# A minibinder against a putative cupin domain-containing protein from Erysiphaceae

The surface covered by the binder had a hydrophobic middle, built from methionine, proline, tyrosine and tryptophan, with charged loops and helices around it. It belonged to our target, a putative cupin domain-containing protein from Erysiphaceae.

Target sequence: MTTTKKALNSITGVRNDAQDKNSTGRAHQQYTKEKPVTFVCAGDKDLEIINVGPATIQILEDGSHTDNRFGAVSVTLAPNTPGPIPMWHRMNDTTFYITKGRLRFFISSSAPSSCLNTSCISESKEKPFRIVKAGDYIVVPPCAIHNFDNPFDEEAAFLNTFTPAYYIDAIRLIAKKTQKAVDEGRFPLDPEEQLEVMRRWATFPPPVN

The starting binder, a helical design of 64 residues: MSREELREKLIEKIEKVREDIKTTDPDEESFFILYRLFEILQLLRFNQPISEEEREFAEKEISK

All structures and outcomes here were computed, and none was checked by experiment. At each step, a script mutated the best design so far, and the variant was compared with that design. Mutations were carried forward only where I say so.

## The two contacting helices

Step 1 was Arg18Lys/Phe32Tyr. Arg18, on the binder's first helix, had hydrogen-bonded to target Asn68, lain against Tyr166 and formed a salt bridge with Asp169. Phe32, on the second, had touched target Arg90, Met91 and Ala202. The pair came out far behind in the prediction. The binder could not be placed reliably, so no contacts explained why.

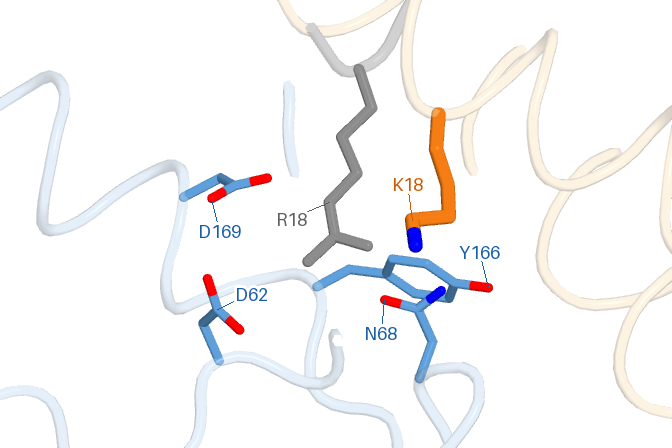
Arg18Lys, with the old side chain gray, the new one orange, and target Asp62, Asn68, Tyr166 and Asp169 blue. Here and below, any dashes link polar atoms that lie close in one sampled model; the description keeps to bonds found in a majority of the models.

In step 2, Glu15Asp/Leu34Glu changed a glutamate that grazed target Asn68 and a leucine resting on target Tyr166. This was predicted to destabilize the complex severely. No trustworthy arrangement emerged, perhaps because a carboxylate suited the aromatic ring poorly.

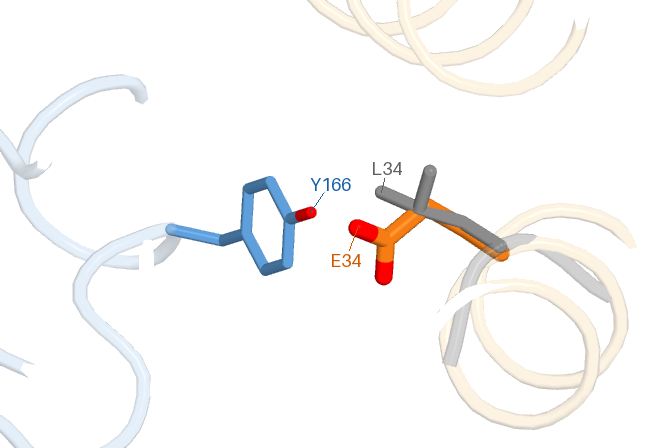
Leu34Glu beside target Tyr166.

Step 3 brought Arg7Lys/Gln42Leu. Arg7 had brushed target Glu34, and Gln42 had hydrogen-bonded to target Arg69. The prediction came out about level. The binder shifted, Lys7 had no steady partner, and Leu42 touched Arg69 without the hydrogen bond, suggesting that bond was dispensable.

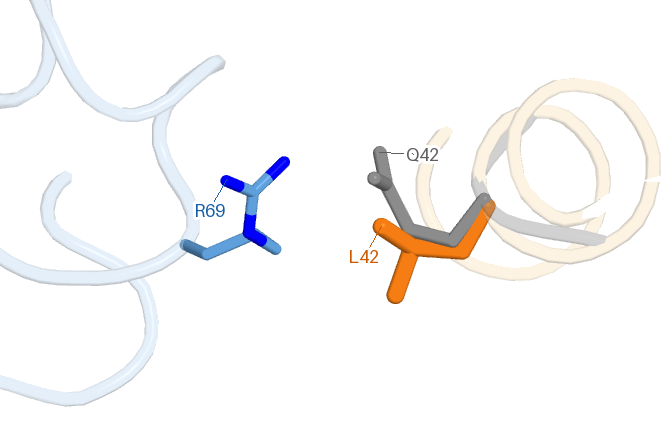
Gln42Leu next to target Arg69.

Step 4, Arg18Thr/Thr24Glu, replaced the arginine reaching target Asn68, Tyr166 and Asp169, plus a loop threonine without a regular partner. It was expected to hurt badly. Thr18 only skimmed the target and, although Glu24 gained a backbone hydrogen bond to target Arg200, the shifted binder lost its salt bridge from Asp25 to that residue. Threonine probably lacked arginine's reach and charge, though its effect was not isolated.

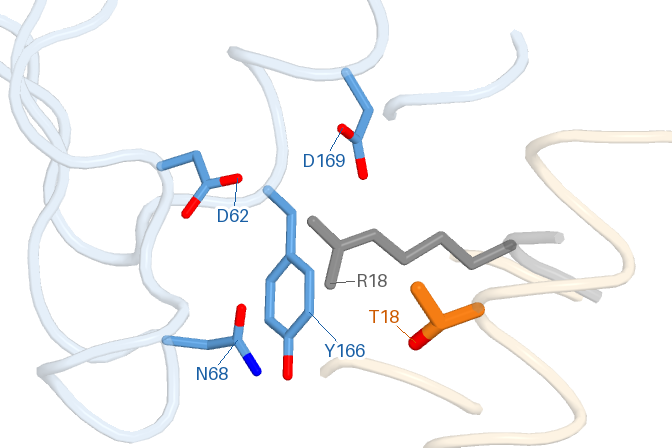
Arg18Thr among target Asp62, Asn68, Tyr166 and Asp169.

## The binder's loop and the hydrophobic middle

Step 5 was Asp25Glu/Arg36Phe. Asp25 had formed a salt bridge with target Arg200, near the like charge of Glu196, while Arg36 had made no lasting contact. The variant came out ahead in the prediction, and both mutations were kept. The binder shifted, Glu25 touched Arg200 without the salt bridge, and binder Pro26 settled against that arginine too. Phe36 had no steady partner. Better seating may have contributed, but neither mutation could be credited alone.

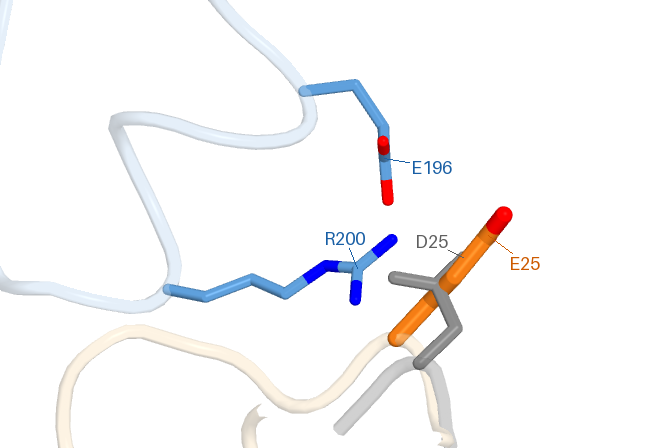
Asp25Glu with target Glu196 and Arg200.

In step 6, Glu25Lys/Leu34Pro altered that glutamate beside target Arg200 and the leucine on target Tyr166. The prediction put it far behind. Lys25 touched target Glu196, Pro34 lost hold of the target, and binder Phe31 left target Met91. Proline, lacking a backbone amide hydrogen, may have distorted the second helix.

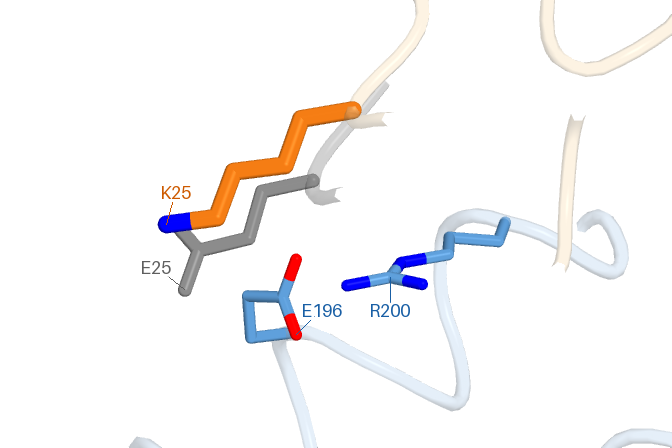
Glu25Lys near target Glu196 and Arg200.

Step 7 tried Phe38Leu/Leu44Phe. Phe38 had nestled among target Asn68, Arg69, Pro164 and Tyr166, whereas Leu44 had no consistent contact. Strong destabilization was predicted. The binder found no dependable position, possibly because leucine could not stand in for a flat ring.

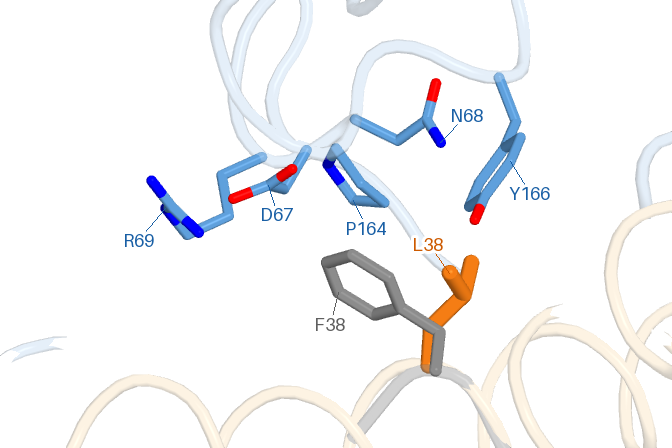
Phe38Leu among target Asp67, Asn68, Arg69, Pro164 and Tyr166.

Step 8, Glu28Arg/Pro49Glu, changed a glutamate lying against target Ala202 and Phe204, and a loop proline without steady contacts. This was expected to hurt greatly. The binder moved, and neither new residue held on to the target. Repulsion between Arg28 and nearby target Arg199 was one possible cause.

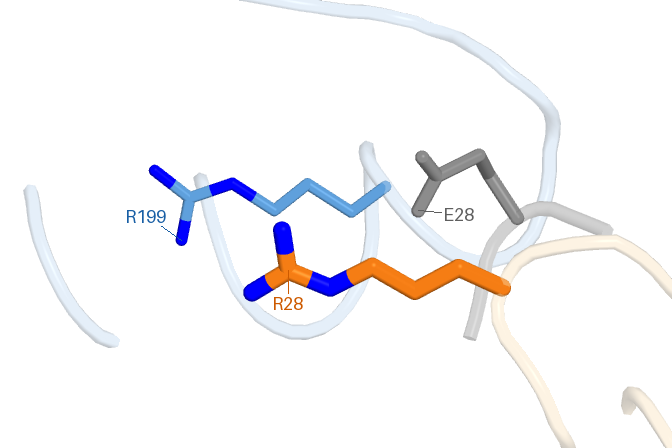
Glu28Arg with target Arg199.

Step 9 combined Phe32Tyr/Pro49Ile. In this design Phe32 had touched only target Met91, and Pro49 still had no partner. The variant fell far behind in the prediction and could not be positioned with confidence. Both replacements of Pro49 had now accompanied large losses, hinting that it supported the binder's fold.

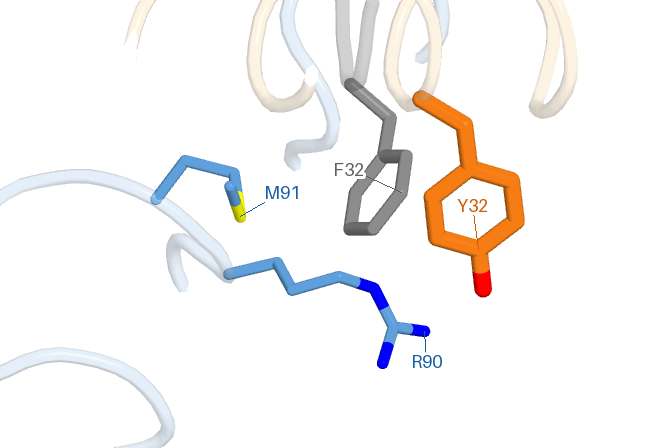
Phe32Tyr beside target Arg90 and Met91.

Step 10 was Ile21Tyr/Phe38Tyr. Ile21 had leaned on target Arg200 and Trp201, with a backbone hydrogen bond to Arg200, and Phe38 had occupied its site by target Pro164 and Tyr166. The complex was predicted to be much less stable. No credible placement remained. Either larger side chain might have crowded its neighbors.

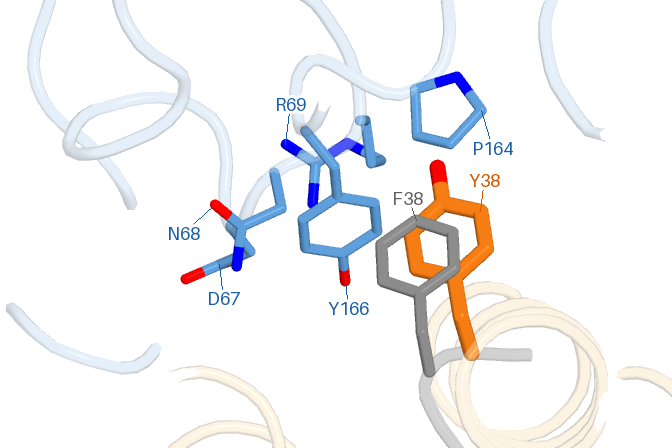
Phe38Tyr with target Asp67, Asn68, Arg69, Pro164 and Tyr166.

## Around target Arg200 and Trp201

In step 11, Glu25Arg/Phe31Leu replaced the glutamate against target Arg200 and a ring spanning target Met91, Tyr166, Trp201 and Ala202. It came out far behind in the prediction. In the shifted complex, Arg25 formed a salt bridge with target Glu196 but approached the positive Lys177 and Arg200. Leu31 retained only Trp201 and Ala202. Lost packing and charge repulsion could both have contributed.

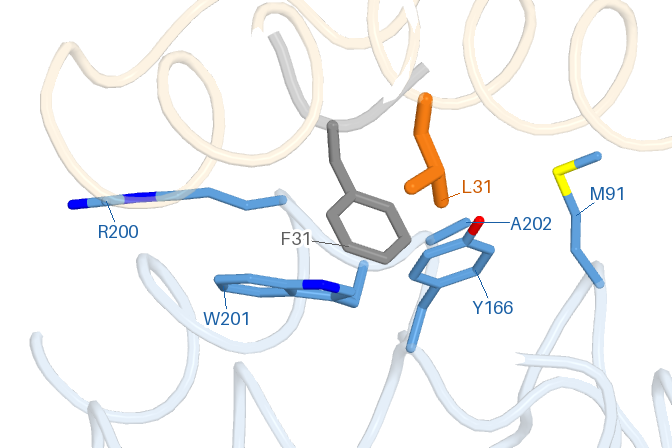
Phe31Leu among target Met91, Tyr166, Arg200, Trp201 and Ala202.

Step 12 introduced Pro26Thr/Ser51Thr, both in loops. Pro26 had rested on target Arg200, and Ser51 had lacked a steady partner. The pair was predicted to stabilize the complex and was carried forward. Thr26 only grazed Arg200 and Thr51 gained no lasting contact, so their contacts did not explain the improvement.

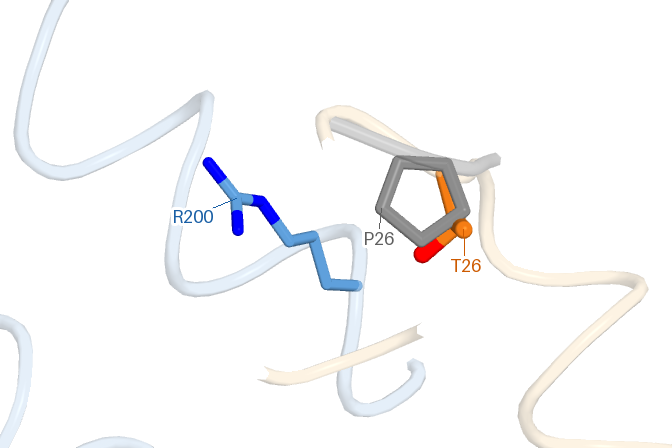
Pro26Thr beside target Arg200.

Step 13 was Glu15Asn/Ile21Val. Glu15 had lightly touched target Asn68, and Ile21 had sat against target Arg200 and Trp201. These mutations were expected to hurt considerably. The binder shifted and Asn15 lost contact. Val21 kept both neighbors but lacked the backbone hydrogen bond, and binder Lys22 left Trp201. Isoleucine's extra carbon may have helped seat this end of the helix.

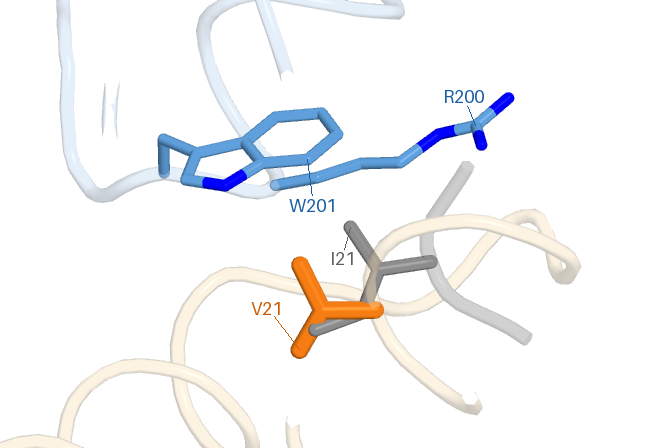
Ile21Val against target Arg200 and Trp201.

## The face of the second helix

Step 14 paired Phe32Tyr/Gln42Asn. Phe32 had contacted target Arg90, Met91 and Ala202, and Gln42 had hydrogen-bonded to target Arg69. Predicted stability was essentially unchanged. Tyr32 kept its neighbors and added a hydrogen bond to Arg90, while Asn42 touched Arg69 without one. Tyrosine could apparently fit, which pointed suspicion toward its earlier companions, Arg18Lys and Pro49Ile.

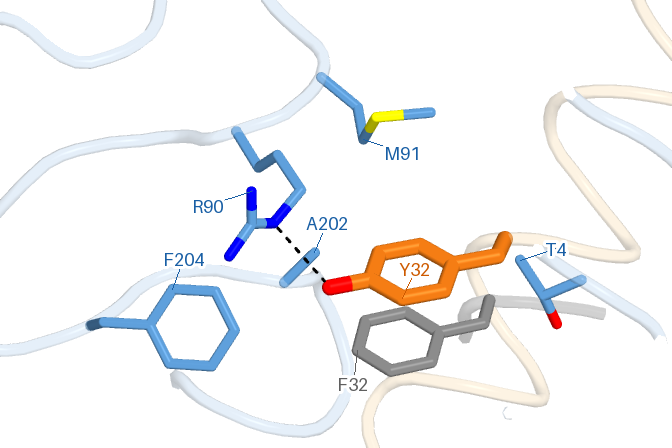
Phe32Tyr with target Thr4, Arg90, Met91, Ala202 and Phe204.

In step 15, Phe31Trp/Leu34Trp enlarged two residues that had shared target Tyr166, with Phe31 also reaching Met91, Trp201 and Ala202. The prediction placed this far behind. No convincing complex formed, plausibly because there was too little room for two indole rings.

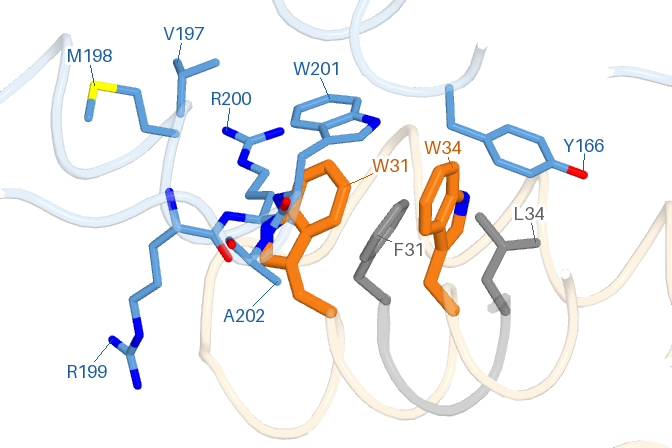
Phe31Trp/Leu34Trp near target Tyr166 and the stretch from Val197 to Ala202.

Step 16 was Phe38His/Gln42Asn. Phe38 had lain among target Asn68, Arg69, Pro164 and Tyr166, with Gln42 hydrogen-bonded to Arg69. The variant came out roughly even in the prediction. His38 preserved those contacts and hydrogen-bonded to Tyr166, while Asn42 again touched Arg69 without bonding. A compact, flat ring seemed sufficient here.

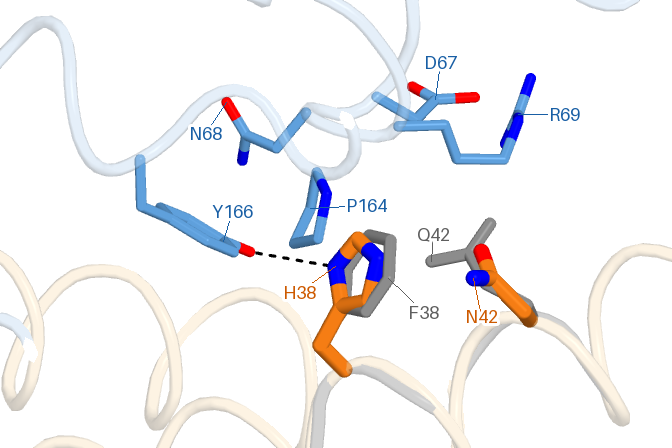
Phe38His/Gln42Asn with target Asp67, Asn68, Arg69, Pro164 and Tyr166.

## The whole interface

The best design overall came from step 12 and carried Asp25Glu/Pro26Thr/Arg36Phe/Ser51Thr. It finished far ahead of the start in the prediction, with a confidently modelled interface.

Final sequence: MSREELREKLIEKIEKVREDIKTTETDEESFFILYFLFEILQLLRFNQPITEEEREFAEKEISK

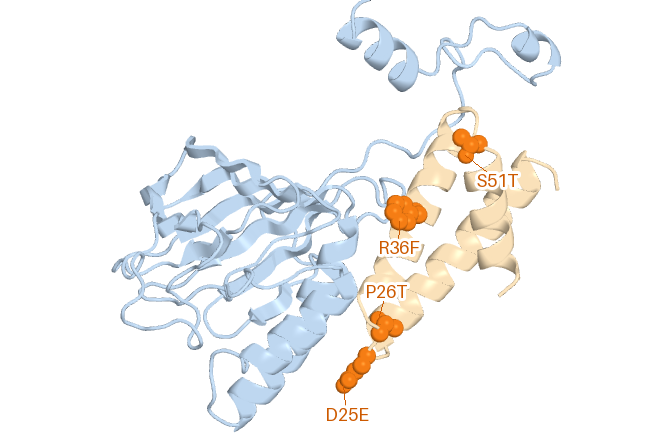
The final complex, with the target pale blue, the binder pale orange and side chains that differ from the start as orange spheres.

So what did this target want? In the middle, the predictions favored closely fitted hydrophobic side chains: binder Phe31, Leu34, Tyr35 and Phe38 over target Met91, Pro164, Tyr166 and Trp201, with binder Phe32 and, in the final model, Phe36 also on Met91. Position 32 tolerated tyrosine, position 38 histidine, and position 42 leucine or asparagine.

Around the edge, they favored a long, positive Arg18 reaching target Asn68 and Asp169, and Ile21 against target Arg200 and Trp201. They also favored Glu25 and Thr26 in the binder's loop, each introduced with another mutation, and an acidic Glu28, which ended in a salt bridge with target Arg199.

The predictions disfavored variants that shortened binder Arg18, resized Ile21 or Phe31, put charge, proline or great bulk at position 34, placed leucine or tyrosine at 38, made 25 or 28 positive, or replaced Pro49. Because every step changed two residues, each of these preferences remained an inference.